Q: The target is pyridoxamine 5'-phosphate oxidase: MVVKLPKMKRPEVDKLLRDQFLCRIAFKGAEYPYIAPFQYVYLKERLYFHFTDYGRKMRLLENDNRVCVEIEQFHPDLREYHFVSLRGALTVVEDPQERAAVIRRMAEDGGAKLSPNFLAAHGLKREEGWSSFTPERPFVIVKLEPWEELGIKSP

The starting design is an 89-residue minibinder: GELKKYSAEDAQKLVKQLRRMLARAENTGDTEAAAKVKELLARAEEFARKGRPGSDAFDLTASALVKEKNALDDLYFSDHRIFAAELNN

A model of the two together, with the target as the first chain:
């Protein structure tokens, strides 16, 4: 008998988004699909990302901003797992208040959830800390517009 | 087809992007990437300073420089190695 995996209910998806910090974003490529990993924050039921203003992702977004975002949690032996796909459009956050709130949340989440070693991946010294994430930095803050979602989980 | 049009602002954007790419390459000790970006940046800066927007020549030069920048993106600046926006220091 084929076992159909349960769908996640909305509160389960919400909890997964609150608890995780890494995702994969699949972009529409000209020839092949393009996928890469990204850090996100979940704020007021929206996903936000901080991008460089260069790289392949930026070129692809200029052509077509429709993406699929994948977020997951699982035990290494797969006794428990949750997989979520979100389809939507990515847009740049232009509102200064919204942008500042996102950057503040990124700094708070970094301090609470992430190793100081990850600061080096951003070109920051350990002693600068996550509080150096300020609106004066040249972040391109991007949000996923309201999406179509599908979440599945282990039985 | 029609040639893509570029503005003076587009030229300045290209220069800004290349400066950030150079800073990243230098901060990570990628001397090959840094050398390539420096060469392109010098040409982009000259172009932004001297170019006259609104001509086909301007648009062709801008397009060629952007194509070179995109090749450097793909070869040296994979998004898989950058999870977050690069902080400009």
């Amino acid at each position: 008998m084929v076992v159909k995996l349960p769908k996640m209910k909305r509160p389960e998806v919400d909890k997964l988004l609150r608890d995780q910090f890494l995702c994969r974003i699949a972009f529409k490529g000209a020839e092949y699909p393009y996928i890469a990993p990204f850090q996100y924050v979940y704020l007021k039921e929206r996903l936000y990302f901080h991008f460089t203003d260069y790289g392949r992702k930026m070129r692809l977004l200029e052509n077509d901003n429709r993406v699929c975002v994948e977020i997951e949690q699982f035990h290494p032996d797969l006794r428990e797992y949750h997989f979520v796909s979100l389809r939507g459009a990515l847009t740049v956050v232009e509102d200064p208040q919204e942008r500042a709130a996102v950057i503040r949340r990124m700094a708070e989440d970094g301090g609470a959830k992430l190793s100081p070693n990850f600061l080096a991946a951003h070109g920051l010294k350990r002693e600068e800390g996550w509080s150096s994430f300020t609106p004066e930095r040249p972040f391109v803050i991007v949000k996923l517009e309201p999406w179509e979602e599908l979440g599945i989980k282990s039985p | 087809g029609e040639l893509k049009k570029y503005s003076a602002e587009d030229a300045q954007k290209l220069v800004k992007q290349l400066r950030r790419m150079l800073a990243r390459a230098e901060n990570t000790g990628d001397t090959e990437a840094a050398a390539k970006v420096k060469e392109l940046l010098a040409r982009a800066e000259e172009f932004a300073r001297k170019g006259r927007p609104g001509s086909d020549a301007f648009d062709l030069t801008a397009s060629a420089l952007v194509k070179e920048k995109n090749a450097l993106d793909d070869l040296y600046f994979s998004d898989h190695r950058i999870f977050a926006a690069e902080l400009n220091n």

How does it sit?

A: All structures and binding outcomes here are computed, not measured. The binder's helix 1 lies against target Asp53 and Tyr54. From helix 3, Asp73 and Asp74 form salt bridges with target Arg59. Helix 4 sets Asp79, His80 and Phe83 along the target strand from Tyr34 to Phe38.

Q: Would I regret ordering the binder with Arg20 to Lys?

A: Not really; predicted binding is about unchanged. Lysine keeps this helix 1 position's salt bridge to target Asp53 but stops resting against target Tyr54 and Pro138. Binder Arg24 now reaches Tyr54, perhaps compensating. The starting design remains the current lead.

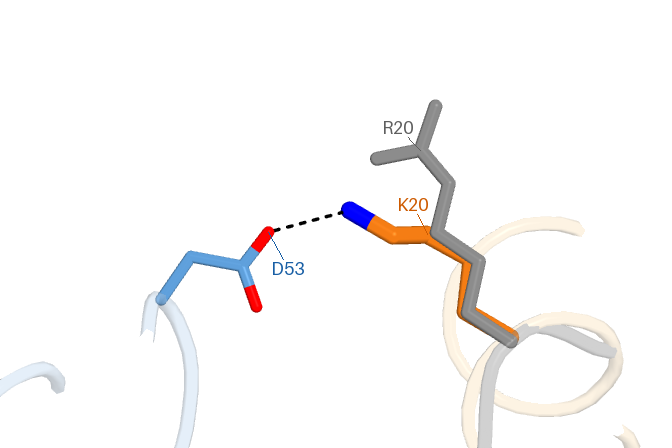
Arg20 to Lys beside target Asp53, with the old side chain overlaid in gray, the new in orange and the target in blue. The close-ups each come from a single predicted structure, whose polar contacts are dashed; the text goes by what most predictions agree on, which may be fewer bonds.

Q: True or false: Lys69 to Thr with Asn89 to Gly would favor binding.

A: False; predicted binding is far worse, with no reliable placement. Lys69 in helix 3 only grazes target Arg59, and the terminal Asn89 has no lasting contact, so the interface doesn't explain this.

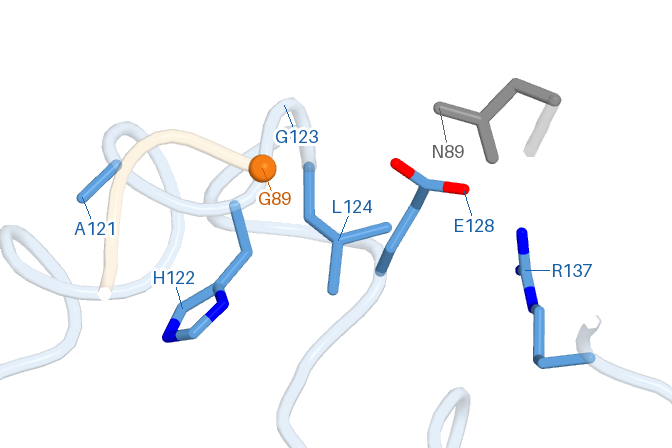
Asn89 to Gly, overlaid on the lead's pose near target His122, Gly123 and Leu124.

Q: Is Phe83 to Asn an improvement or a regression?

A: A large predicted regression, leaving the binding mode uncertain. In helix 4, the phenyl ring covers target Pro37 and Phe118, a greasy patch that small, polar asparagine probably cannot fill.

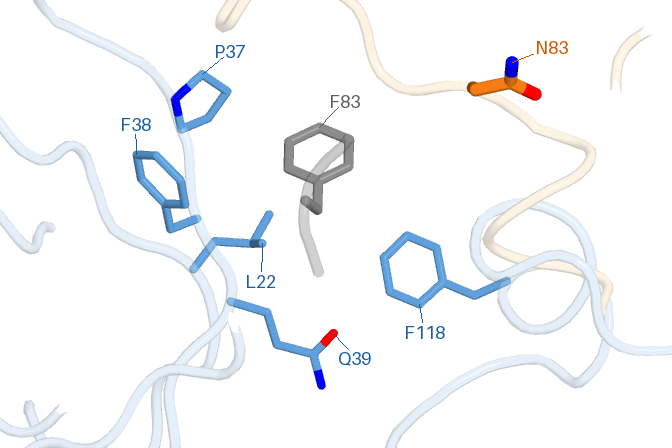
Phe83 to Asn, overlaid on the lead's pose near target Pro37 and Phe118.

Q: Would I regret Asp73 to Asn with Asp79 to Pro?

A: Probably; predicted binding falls sharply and no trustworthy pose emerges. The pair removes the charges that meet target Arg59 and Lys57, and proline may distort helix 4. Either substitution could be responsible.

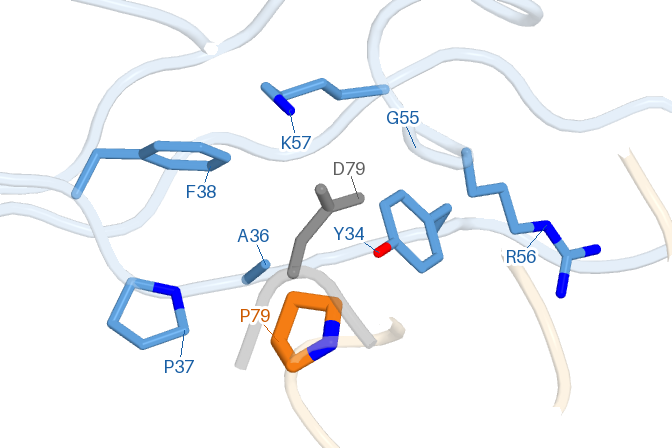
Asp79 to Pro, overlaid on the lead's pose near target Tyr34, Phe38 and Lys57.

Q: True or false: Ser7 to Thr with His80 to Phe would help.

A: False; modelled binding holds level. Loop position 7 makes no consistent contact. Phe80 gives up histidine's hydrogen bond to the target's Ile35 backbone but lies against Ile35, Ala36 and Pro37, suggesting a ring alone can serve.

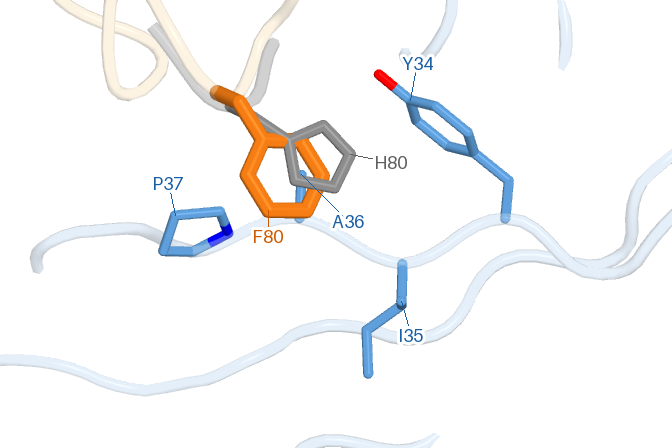
His80 to Phe beside target Ile35, Ala36 and Pro37.

Q: Is Phe77 to Glu a step forward or back?

A: Back; predicted binding is worse and the placement doubtful. This helix 3 ring leans on target Tyr54, and a carboxylate is likely a poor replacement for that aromatic contact.

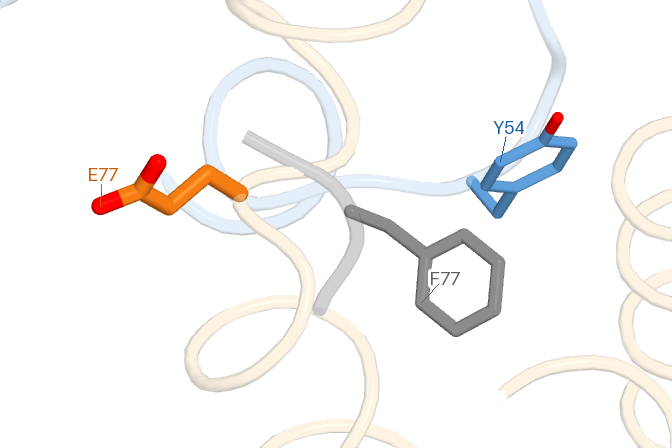
Phe77 to Glu beside target Tyr54.

Q: Would I regret Arg20 to Phe with Leu87 to Ile?

A: Probably; binding is predicted to be much weaker, without a dependable pose. Phenylalanine offers target Asp53 no polar partner, a plausible cause. Leu87 in helix 4 has no stable target contact, but its substitution could also contribute.

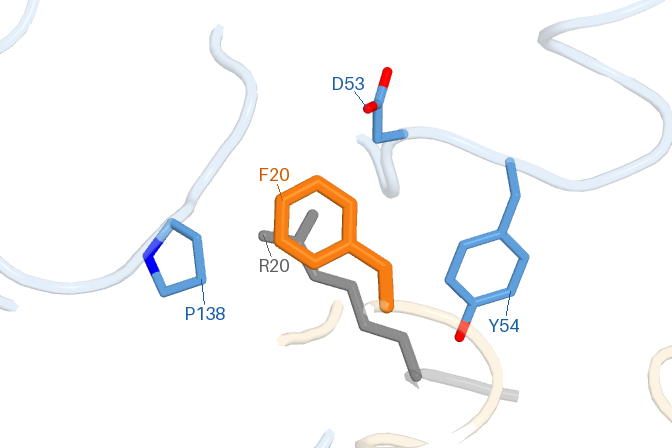
Arg20 to Phe beside target Asp53, Tyr54 and Pro138.

Q: True or false: Asp73 to Glu would favor binding.

A: True, as modelled. Glutamate keeps the salt bridge to target Arg59 and the hydrogen bond to the target's Gly55 backbone, while its extra methylene seems to let it lie against target Tyr54. Binder Gln17 meets that ring too. This variant becomes the current lead.

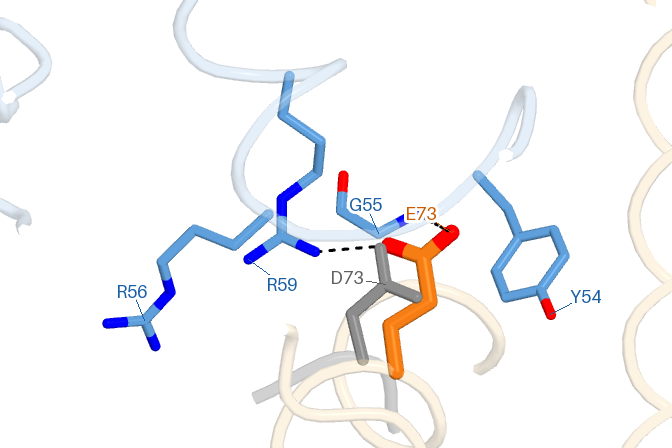
Asp73 to Glu beside target Tyr54, Gly55 and Arg59.

Q: Is Glu73 to Asp with Ala85 to Ser an improvement or a regression?

A: A large predicted regression. Binder positions 73 and 17 lose touch with target Tyr54, and binder Arg24 loses its hydrogen bond to target Ala121. Undoing the glutamate probably explains part of the drop. Ser85 has no regular target contact but might weaken helix 4.

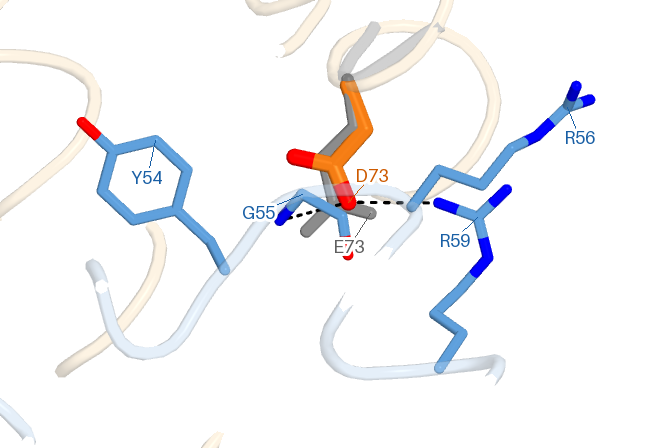
Glu73 to Asp beside target Tyr54, Gly55 and Arg59.

Q: Would I regret Asp79 to Trp?

A: Probably; predicted binding gets worse. Aspartate hydrogen-bonds to target Tyr34 and pairs with target Lys57. Tryptophan does neither, instead settling on target Ala36 and Pro37, where it apparently displaces binder His80.

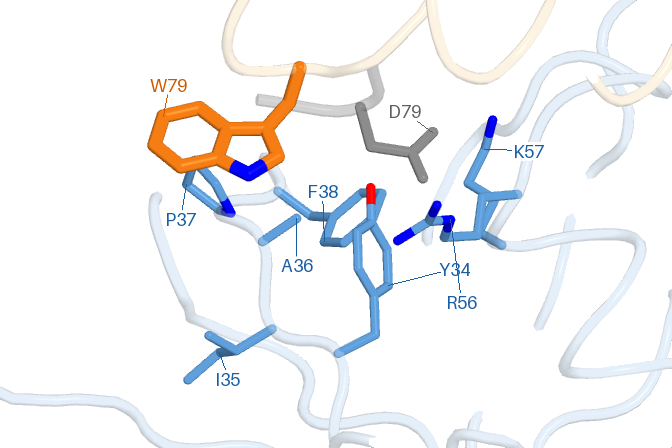
Asp79 to Trp beside target Tyr34, Ala36, Pro37 and Lys57.

Q: True or false: Asn27 to Ser would strengthen binding.

A: False; predicted binding is essentially unaffected. The shorter serine in helix 1 drops a hydrogen bond to the target's Gly123 backbone, so that bond looks dispensable.

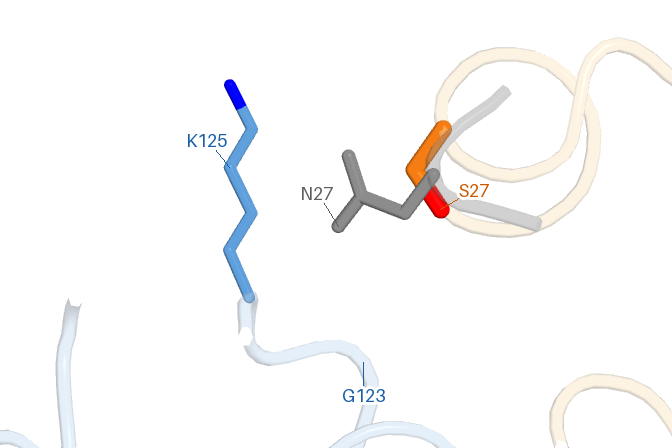
Asn27 to Ser beside target Gly123 and Lys125.

Q: Does Gln17 to His with Phe83 to Leu improve on the lead?

A: No, it is a predicted regression. His17 loses glutamine's hydrogen bond to the target's Asp53 backbone and only brushes target Tyr54. Leu83 still meets target Pro37, Phe118 and Ala121, but misses Leu22 and Phe38, which the larger ring reaches in the lead. Either loss may matter.

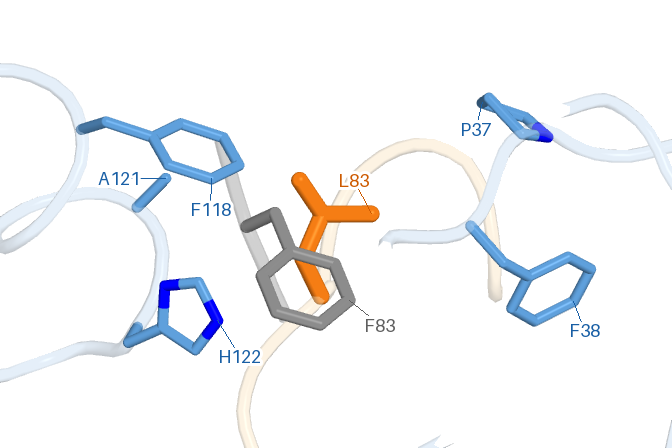
Phe83 to Leu, with the old side chain overlaid, near target Pro37, Phe38 and Phe118.

Q: Would I regret Met21 to Phe with His80 to Leu?

A: Probably; modelled binding drops steeply. Phe21 in helix 1 still touches target Tyr54, but the binder shifts and its Gln17 and Arg20 leave that ring. Leu80 keeps target Ala36 and Pro37 while losing Tyr34 and the Ile35 hydrogen bond. Crowding at 21 and a missing ring at 80 are both possible causes.

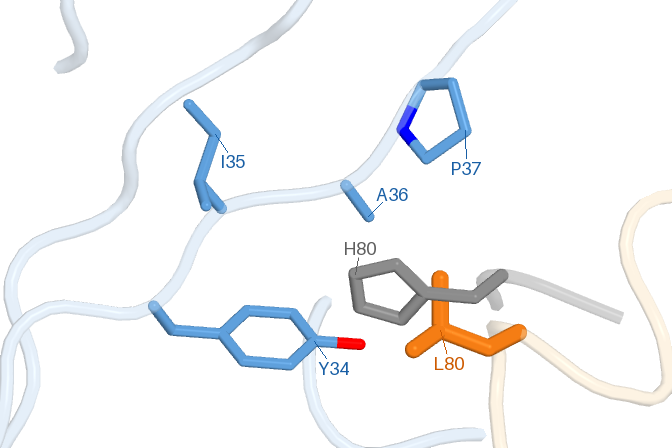
His80 to Leu beside target Tyr34, Ile35, Ala36 and Pro37.

Q: True or false: Ile82 to Val would favor binding.

A: False; the prediction hardly moves. In helix 4, isoleucine skims target Ala121, and valine skims target Thr52, Tyr54 and Ala121. Such light contact probably makes a methyl group expendable.

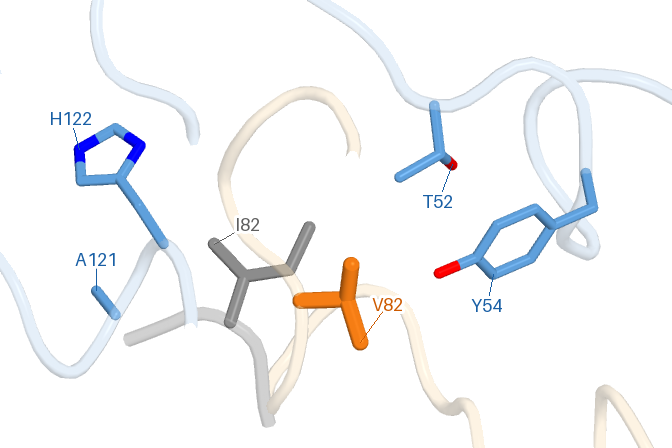
Ile82 to Val near target Thr52, Tyr54 and Ala121.

Q: Is Arg20 to His with Arg24 to Phe an improvement or a regression?

A: A predicted improvement. His20 trades the salt bridge with target Asp53 for a hydrogen bond and still lies against target Tyr54 and Pro138. Phe24, a turn along helix 1, keeps contact with target Gly123 but drops the hydrogen bond to target Ala121. The binder shifts, and its Asp79 loses a hydrogen bond to the target's Lys57 backbone. Compact rings may fit better than flexible arginines, though neither substitution can be credited alone. Both are carried into the current lead.

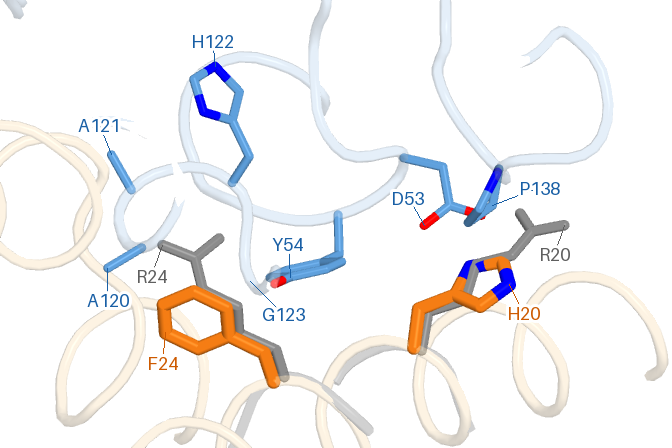
Arg20 to His and Arg24 to Phe beside target Asp53, Tyr54, Gly123 and Pro138.

Q: Would I regret Leu60 to Arg?

A: Not really; expected binding is much the same. Neither side chain engages the target from this part of helix 3.

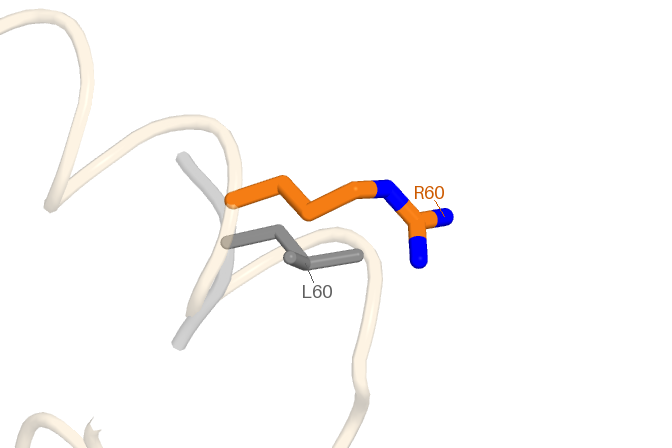
Leu60 to Arg, with no target residue close enough to draw.

Q: True or false: Asn27 to Leu with Asp74 to Lys would help.

A: False; predicted binding is far worse and the pose unresolved. Asp74 forms salt bridges with target Arg56 and Arg59, which would likely repel lysine. Leu27 cannot make asparagine's hydrogen bond to target Gly123, but serine loses that harmlessly, making the charge reversal the stronger suspect.

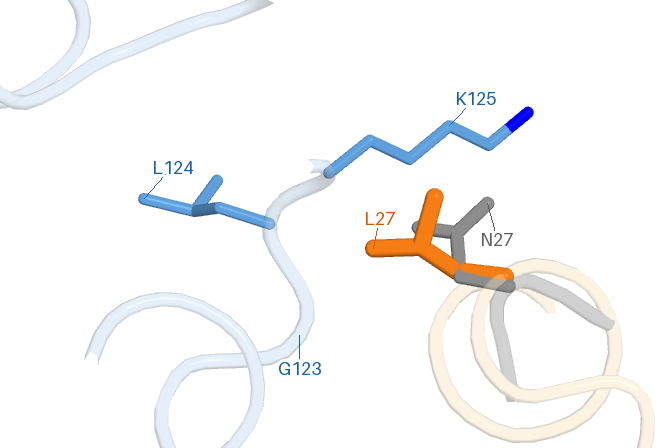
Asn27 to Leu, overlaid on the lead's pose near target Gly123, Leu124 and Lys125.

Q: Is Glu39 to Ser a gain or a loss?

A: Neither; it is predicted to perform on par. This helix 2 position sits away from the target. Binder Asp79 regains its hydrogen bond to the target's Lys57 backbone, without evident benefit.

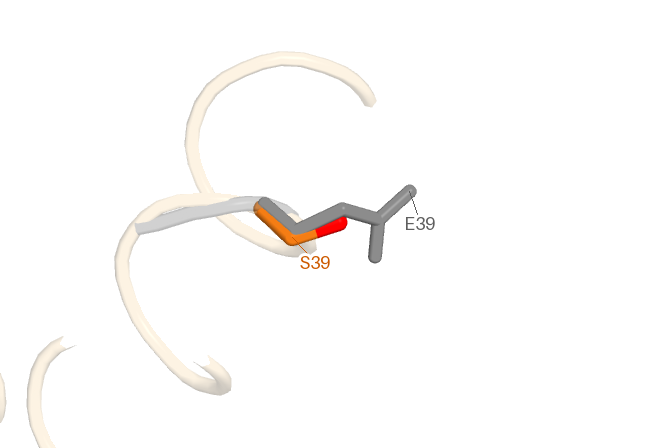
Glu39 to Ser, with no target residue close enough to draw.

Q: Which design comes out best?

A: The one carrying Arg20 to His, Arg24 to Phe and Asp73 to Glu. Its predicted binding is far better than the start's, and its interface is modelled with confidence.

Its sequence is: GELKKYSAEDAQKLVKQLRHMLAFAENTGDTEAAAKVKELLARAEEFARKGRPGSDAFDLTASALVKEKNALEDLYFSDHRIFAAELNN

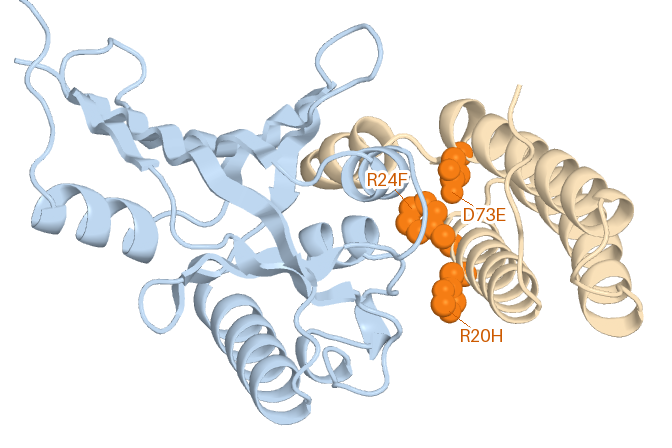
The final complex, with the target pale blue, the binder pale orange and the substituted side chains as orange spheres.

Q: What does this target want from a binder?

A: The predictions favor acids facing its basic stretch: glutamate at binder position 73 and aspartate at 74 for target Arg56 and Arg59, and aspartate at 79 for target Lys57 and Tyr34. They also favor rings, with Phe77 against target Tyr54, histidine or phenylalanine at 80 along the target strand, and Phe83 over target Pro37 and Phe118. In helix 1, they favor a polar partner for target Asp53 at position 20, best as histidine alongside Phe24, with Gln17 and Met21 retained.

Binder positions 39 and 60 tolerate the substitutions tried, as do 27 with serine and 82 with valine. The predictions argue against removing or reversing the interface acids, putting bulk at 79, or replacing Phe77 or Phe83 with polar side chains.